The binder covers a patch of a Rieske domain-containing protein from Actinomycetaceae where strands and their adjoining loops present a mixture of acidic and nonpolar side chains. It is a nanobody (VHH) of 115 residues.

Target sequence: MSLQKVCQQNEIEPGEAKAVALADASGKNVRLAIIRDQAGDWFAVEELCPHGEVSLTEGEIGDCEVECWAHSAVFNLATGEATLPSPRPLITYPLTLDGDDVLVDVDAA

Starting binder sequence: QLQLVESGGGLVQAGGSMRLSCAASRNEELLRMGWHRQAPGKQRELVAKIVGRSIYSADSVKGRFTISRDNTKNTVYLQMNSLKVEDTAVYYCAARDPSGSPEYWGQGTQVTVSS

Predicted structure:
Amino acid sequence: MSLQKVCQQNEIEPGEAKAVALADASGKNVRLAIIRDQAGDWFAVEELCPHGEVSLTEGEIGDCEVECWAHSAVFNLATGEATLPSPRPLITYPLTLDGDDVLVDVDAA
Amino acid sequence: QLQLVESGGGLVQAGGSMRLSCAASRNEELLRMGWHRQAPGKQRELVAKIVGRSIYSADSVKGRFTISRDNTKNTVYLQMNSLKVEDTAVYYCAARDPSGSPEYWGQGTQVTVSS
């Protein structure tokens, strides 16, 4: 139950992102952004910017970074570290590539 | 300066297992790590990588090799199972910092698989 499929690798190009929702172990809905950075690496993070309620799938995606364009908080996709004005780090989730499948564990945040 | 030191290589029979370790001199540099290998007469190839909380393995080792990280020990591991003679190579760990600076490489550790 820990790893769940969120998409196929060919659904997201470098520099793109996709919003998905998964149920955690307790049945709670978890909203994710699945982000492929400009280098082509994959990340799973919470969908909504901690500062506002803007989807990070609409943000500017760089090399291991995403910028929320409402107030320009920048998040490191590998660590969740954030610049101001974000009040906290971004929540990240484990991701595994298994063949063509992209899998995420929402219970290991 | 980031320094990477591989260990755990040696001689193993086909079908056996081995665990390689890559110790880093600084903990914050483990975020983008990979294992590469170079067989005699061949070009160096990516075997597995770990980027943040995301993992990948090459098709040639999928299901047999597993990369993992222990931040408390500043160490990245490559667990190699069901080893084949074709896995014989020098194995290198590598890192790239988030700014895109040049890759950092360890000195390599020899893995020899005998049939």

Numbering is sequential along each chain and follows no antibody scheme. At the start, the binder's CDR2 lies along target residues Thr92 to Leu97 and also meets Trp42 and Phe43. Binder Lys49 forms a salt bridge with target Asp41, and framework Lys62 with target Asp98.

All structures and outcomes here are computed predictions, untested by experiment. Each mutant is built from the best design so far and compared with it.

## Mutant 1: G52M

Binder Gly52, in CDR2, only grazes target Ala78. If G52M is introduced, what happens to binding?

Predicted binding falls sharply, and the mutant cannot be placed reliably on the target. The position may lack room for methionine, or need a backbone shape that glycine adopts most easily.

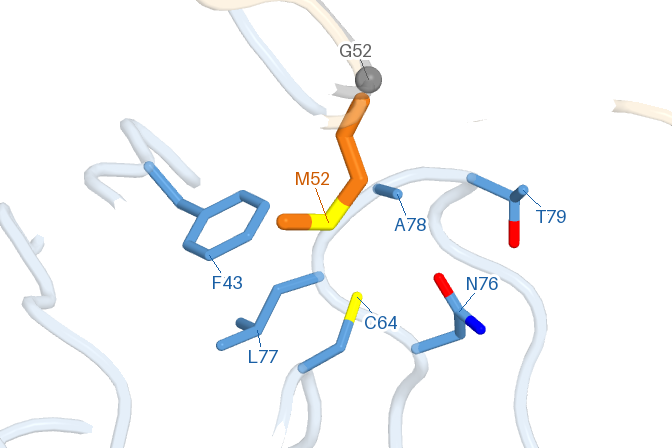
G52M laid onto the earlier design's pose near target Phe43, Ala78 and Thr79, with the old residue gray, the new one orange and target residues blue. Each close-up shows one of several predicted models, with close polar atoms joined by dashes; the description keeps to bonds found in a majority of the models.

## Mutant 2: G52R and R53Y

Next to Gly52, binder Arg53 lies against target Thr92, Tyr93 and Pro94, hydrogen-bonds to the backbone of Thr92 and Ala108, and pairs main chains with Leu95. Does G52R with R53Y give a tighter or a looser binder?

Far looser, by prediction, with no dependable binding geometry. Replacing the glycine or losing arginine's hydrogen bonds could each be responsible.

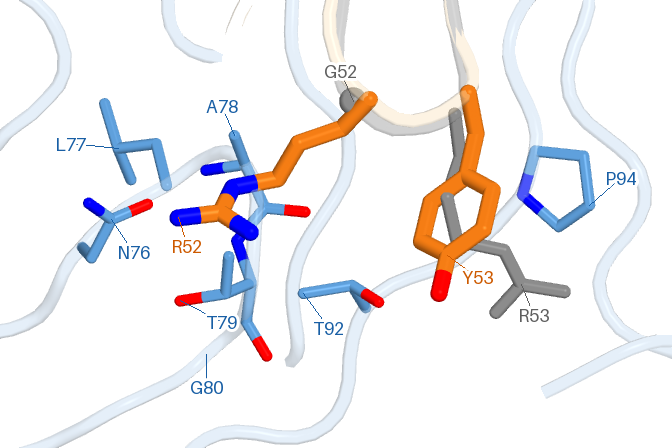
G52R and R53Y laid onto the earlier design's pose near target Ala78, Thr92 and Pro94.

## Mutant 3: R32K and P98L

Binder Arg32, in CDR1, forms salt bridges with target Asp37 and Asp63, while Pro98, in CDR3, brushes that same Asp63. Where does R32K with P98L belong: stronger binder, weaker binder or no change?

It is a stronger predicted binder, and both substitutions are carried forward. Lys32 pairs with target Asp41 instead, and Leu98 rests against target Cys64. The added nonpolar contact may help, though this mutant cannot separate the two effects.

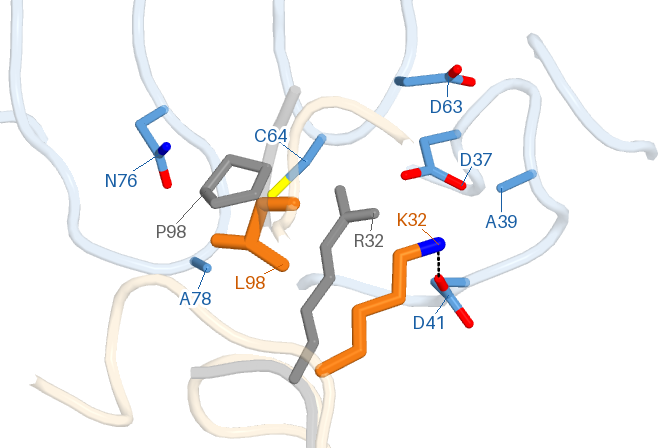
R32K and P98L with target Asp37, Asp41, Asp63 and Cys64.

## Mutant 4: K32Y

Binder Lys32 now has a salt bridge to target Asp41. Is binding increased, decreased or unchanged by K32Y?

Modelled binding is greatly decreased, and no trustworthy complex emerges. A bulky, neutral ring probably cannot stand in for a positive charge among these aspartates.

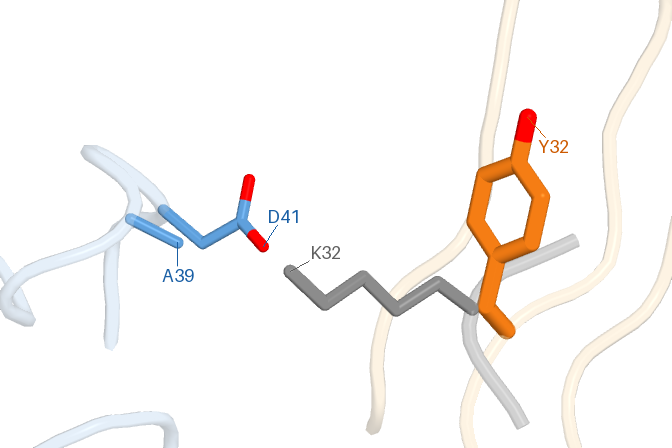
K32Y with target Ala39 and Asp41.

## Mutant 5: V51S and I55R

In CDR2, binder Val51 sits against target Asp41 and Phe43, and binder Ile55 makes main-chain hydrogen bonds with target Leu95 and Leu97. What verdict does V51S with I55R earn?

Strongly unfavourable: predicted binding drops and the binder's placement becomes uncertain. Both substitutions remove nonpolar, beta-branched residues that suit strands, so either might weaken packing or unsettle the backbone pairing.

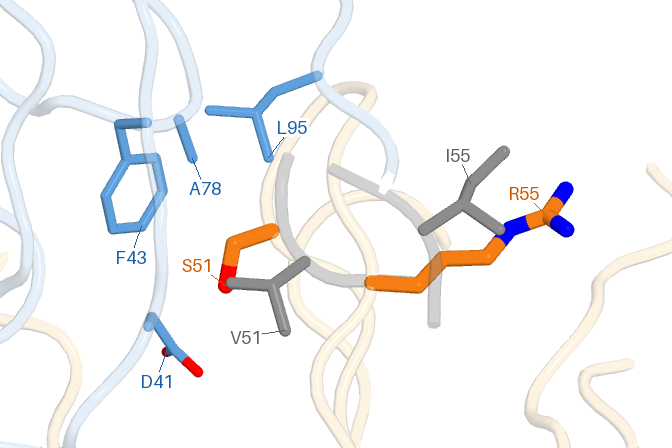
V51S and I55R with target Asp41, Phe43 and Leu95.

## Mutant 6: L30I and S54V

Binder Leu30, in CDR1, skims target Thr79. Ser54, in CDR2, hydrogen-bonds to the backbone of target Trp42 and contacts target Leu95. Is there any binding penalty or bonus from L30I with S54V?

A large penalty is predicted, with no reliable pose. Valine lacks the hydroxyl for serine's hydrogen bond, a plausible cause, although L30I may contribute.

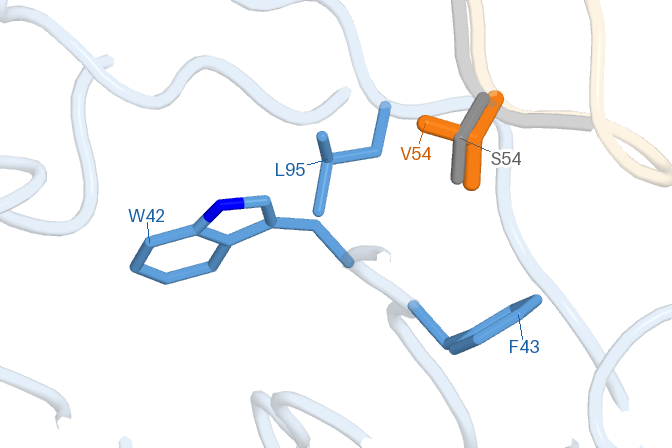
S54V with target Trp42, Phe43 and Leu95.

## Mutant 7: E29G and V51Y

Binder Glu29, in CDR1, lightly touches target Ala78 and Thr79, while binder Val51 meets target Asp41 and Phe43. What happens to binding with E29G and V51Y?

Computed binding decreases. Gly29 makes no lasting contact, while Tyr51 keeps valine's partners and adds target Cys64 and Ala78. The ring may fit awkwardly despite its reach, or glycine may loosen CDR1.

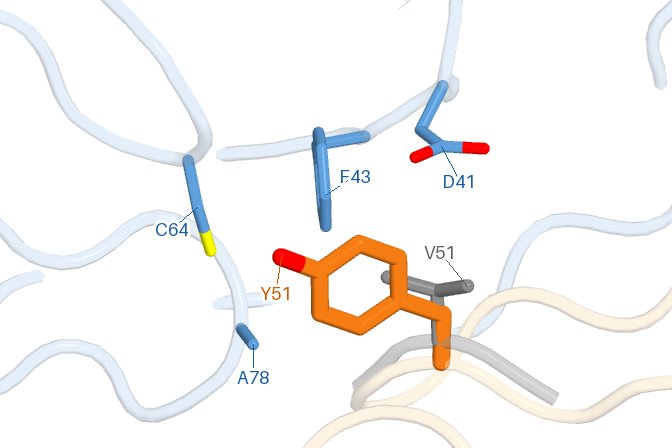
V51Y with target Asp41, Phe43, Cys64 and Ala78.

## Mutant 8: G52L and R53D

Binder Gly52 borders target Ala78, and binder Arg53 hydrogen-bonds to the target backbone at Thr92 and Ala108. Is the mutant with G52L and R53D tighter or looser than the best design so far?

It is predicted to be much looser and has no well-defined placement. Leucine may crowd the loop, and aspartate brings a short, negative side chain to an already acidic target.

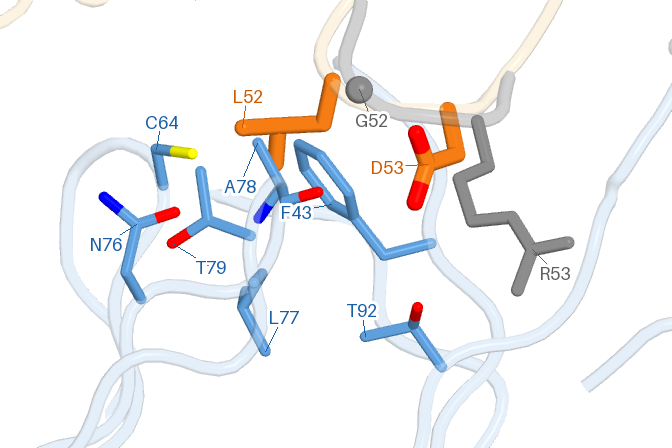
G52L and R53D laid onto the earlier design's pose near target Ala78, Thr79 and Thr92.

## Mutant 9: G52S and L98V

Binder Gly52 just reaches target Ala78, and binder Leu98 leans on target Cys64. Does G52S with L98V count as stronger, weaker or no change?

Far weaker in the prediction, which yields no convincing complex. Even serine may be too much at position 52, but the shorter Val98 could also lose its packing.

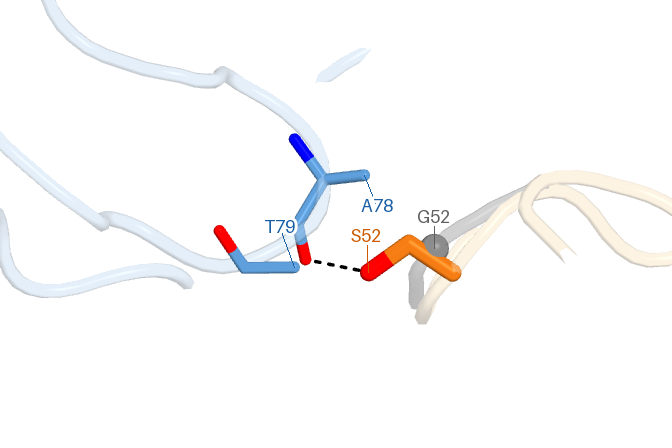
G52S with target Ala78 and Thr79.

## Mutant 10: E28V and P102E

Neither Glu28 in the binder's CDR1 nor Pro102 in its CDR3 consistently touches the target. Do E28V and P102E leave binding increased, decreased or unchanged?

Predicted binding is increased, and both substitutions are kept. The new residues make no steady contact either, but binder Ile55 gains packing against target Thr96, and binder Leu98 against target Ala78. Any benefit seems indirect, perhaps through loop shape, and cannot be assigned to either substitution.

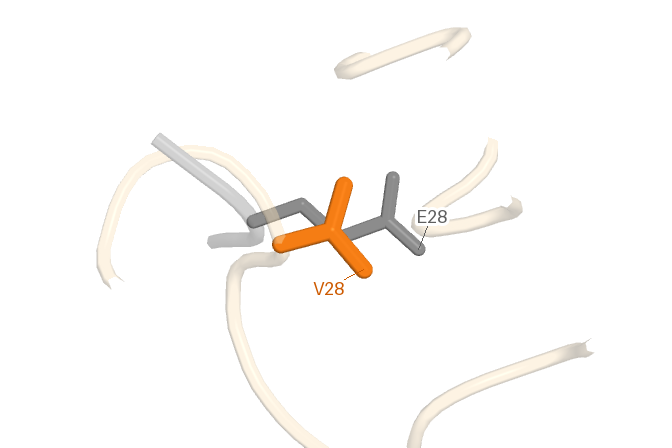
E28V, with no target residue close enough to be drawn.

## Mutant 11: R53N and I55Q

Binder Arg53 spans target Thr92 to Leu95 and reaches Ala108. Binder Ile55 pairs with target Leu95 and Leu97 and rests on Thr96. What is the verdict on R53N with I55Q?

Very unfavourable, with modelled binding far lower. Asn53 retains the Leu95 pairing, contacts target Tyr93 and Pro94 and hydrogen-bonds to Thr92, but loses arginine's bonds to the backbone of Thr92 and Ala108. Gln55 keeps isoleucine's partners, so the contacts do not explain any cost there.

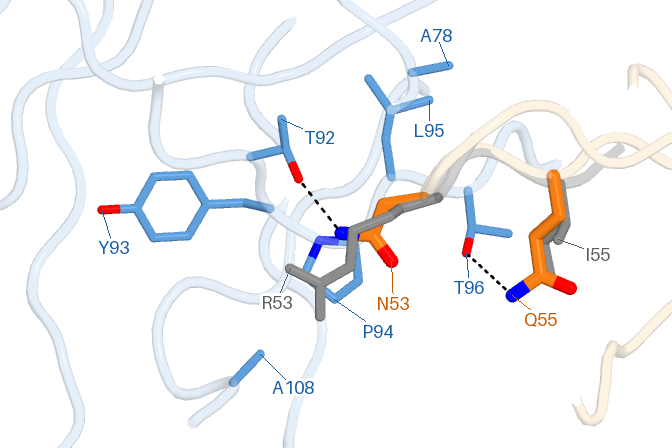
R53N and I55Q with target Thr92 to Thr96 and Ala108.

## Mutant 12: R53N

Binder Arg53, with its hydrogen bonds to target Thr92 and Ala108, now changes alone. Does R53N bring a penalty, a bonus or neither?

It brings a predicted penalty. Asn53 makes the same contacts as in the previous mutant, and binder Glu29 loses its packing against target Thr79. Asparagine is probably too short to reach Ala108. The milder loss here suggests that I55Q adds a cost of its own.

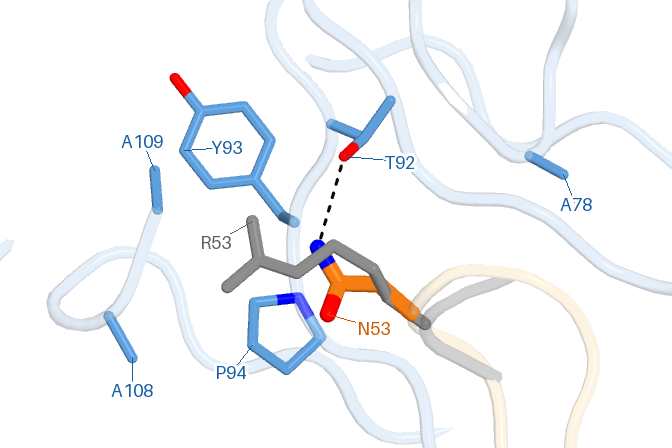
R53N with target Thr92, Tyr93, Pro94 and Ala108.

## Mutant 13: R53I and S99N

Binder Arg53 both packs and hydrogen-bonds around target Thr92, whereas Ser99, in CDR3, hardly meets target Asp63. What happens to binding when R53I and S99N are introduced?

It is expected to fall steeply, and no pose can be trusted. Isoleucine's side chain cannot donate hydrogen bonds, a likely cost, though S99N is not ruled out.

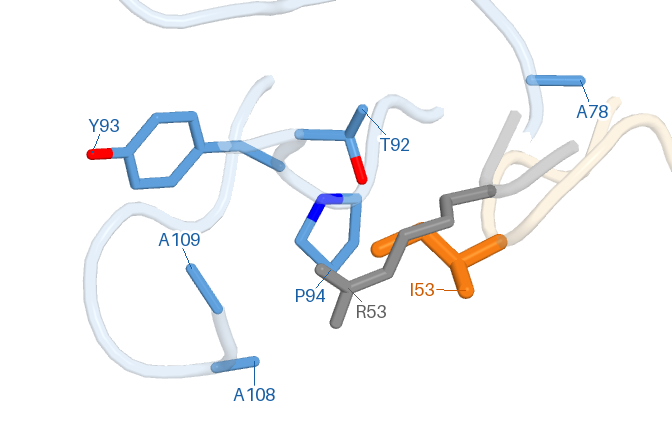
R53I with target Thr92, Tyr93, Pro94 and Ala108.

## Mutant 14: K32R

Binder Lys32 pairs with target Asp41. Does K32R make the binder tighter or looser?

Much tighter, by prediction, and this becomes the best design so far. Arg32, the starting residue, bridges target Asp37 as well as Asp41, probably because its broad guanidinium group can span neighbouring carboxylates. This suggests that mutant 3 owes its gain to P98L, although the backgrounds differ.

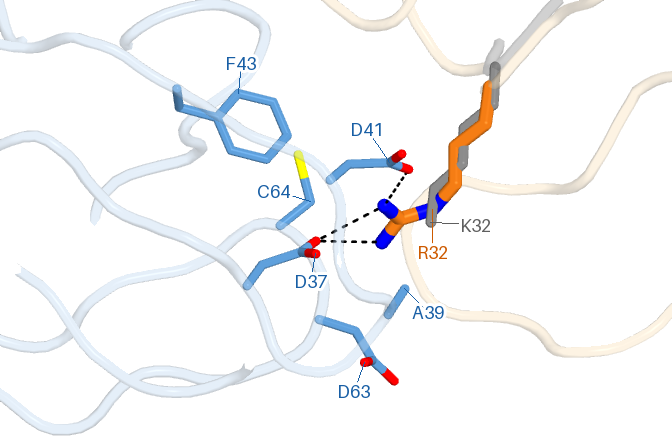
K32R with target Asp37, Asp41, Phe43 and Asp63.

## Mutant 15: G52I

Binder Gly52 still makes glancing contact with target Ala78. Which bin takes G52I: stronger, weaker or no change?

It is a far weaker binder in the model. Ile52 presses against Ala78, binder Arg32 and Arg96 gain salt bridges to target Asp63, and binder Arg53 gains a hydrogen bond to target Thr92. However, binder Glu29, Ser54 and Ile55 lose their packing against target Thr79, Leu95 and Thr96, respectively. The added bulk appears to shift the binder out of its better fit.

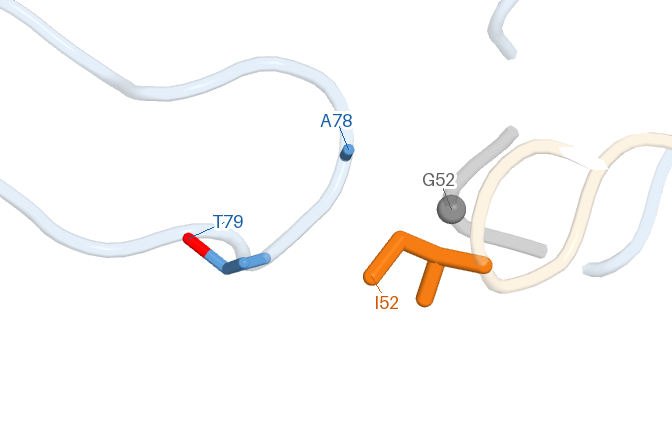
G52I with target Ala78 and Thr79.

## Mutant 16: Y56K and S99M

Binder Tyr56, in CDR2, lies against target Leu97, and binder Ser99 brushes target Asp63. Is binding increased, decreased or unchanged by Y56K with S99M?

Predicted binding is about unchanged, and neither substitution is kept. Lys56 still contacts Leu97, Met99 meets target Glu65, and binder Ile55 loses its packing against target Thr96. These positions may be tolerant, or gains and losses may cancel.

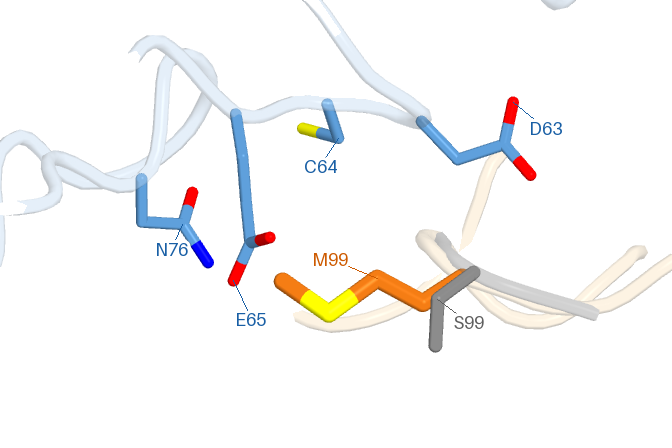
S99M with target Asp63, Cys64, Glu65 and Asn76.

## Mutant 17: S54W and L98M

Binder Ser54 engages target Trp42 and Leu95, while binder Leu98 covers target Cys64 and Ala78. What verdict suits S54W with L98M?

Highly unfavourable: computed binding goes down and the complex is poorly defined. Tryptophan is probably too large for serine's place, though the share due to L98M is unknown.

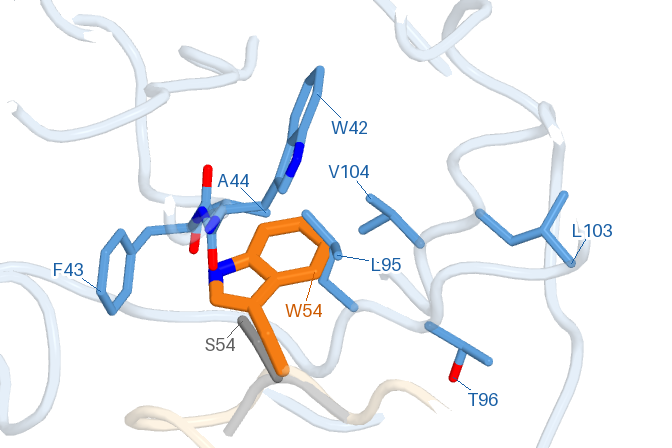
S54W laid onto the earlier design's pose near target Trp42, Phe43 and Leu95.

## Mutant 18: R96N

Binder Arg96, in CDR3, makes only marginal contact with target Ala39 and Asp41. Is there any penalty or bonus from R96N?

A penalty is predicted, and Asn96 has no persistent target contact. So little contact is lost that longer-range attraction between arginine and the acidic surface may be the better explanation.

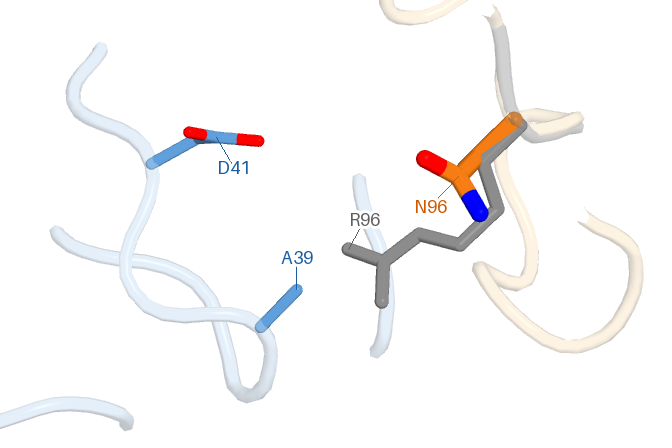
R96N with target Ala39 and Asp41.

## Mutant 19: G52D

Binder Gly52 sits at the edge of contact with target Ala78. What does introducing G52D do to binding?

Predicted binding decreases greatly, leaving no credible pose. Since nonpolar, polar and charged replacements all fare badly, space or backbone shape is a likelier cause than charge.

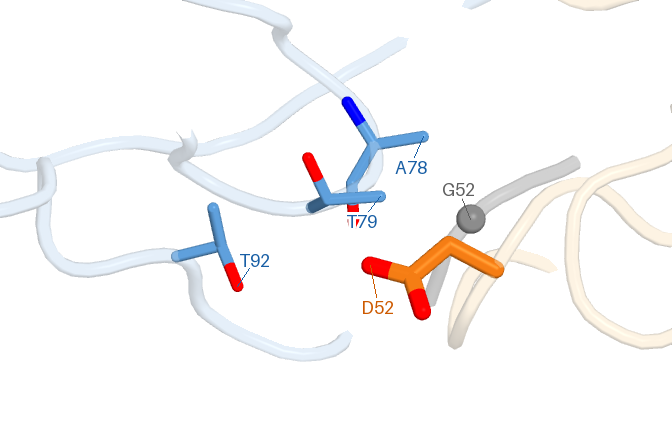
G52D with target Ala78, Thr79 and Thr92.

## The best design and what the target wants

Mutant 14 is the best overall, with far better predicted binding than the start and a confidently modelled interface. It differs from the start by E28V, P98L and P102E.

Final binder sequence: QLQLVESGGGLVQAGGSMRLSCAASRNVELLRMGWHRQAPGKQRELVAKIVGRSIYSADSVKGRFTISRDNTKNTVYLQMNSLKVEDTAVYYCAARDLSGSEEYWGQGTQVTVSS

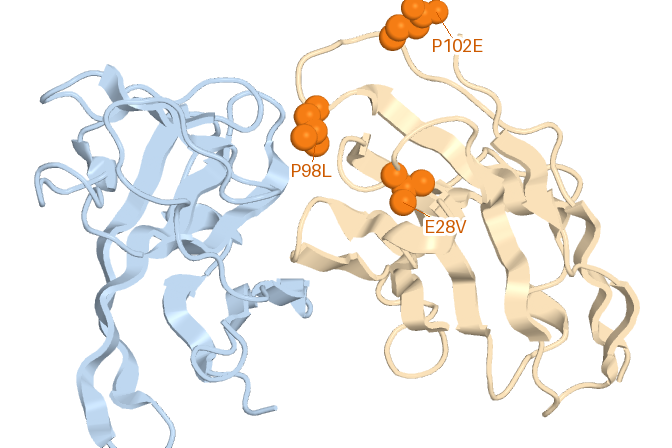
The whole final complex, with the target pale blue, the binder pale orange and side chains that differ from the start as orange spheres.

The predictions favor a binder whose CDR2 pairs its backbone with target Leu95 and Leu97. They prefer glycine at binder position 52, a long hydrogen-bond donor in Arg53 and a small hydroxyl in Ser54. Nonpolar Val51 and Ile55 supply packing against target Phe43 and Thr96. The evidence for positions 51, 54 and 55 comes only from paired substitutions.

They also favor positive charge facing the target's aspartates: above all binder Arg32 against target Asp37 and Asp41, with binder Arg96 nearby. The binder's Lys49 and Lys62 add salt bridges, though neither is varied. Leucine at binder position 98 appears to suit target Cys64 and Ala78, while binder positions 56 and 99 may allow some freedom.

The changes to avoid, on these predictions, are any side chain at position 52, a larger residue at 54, and loss of arginine at 32, 53 or 96. Extra contacts do not ensure better predicted binding, particularly when they disturb the fit of CDR2.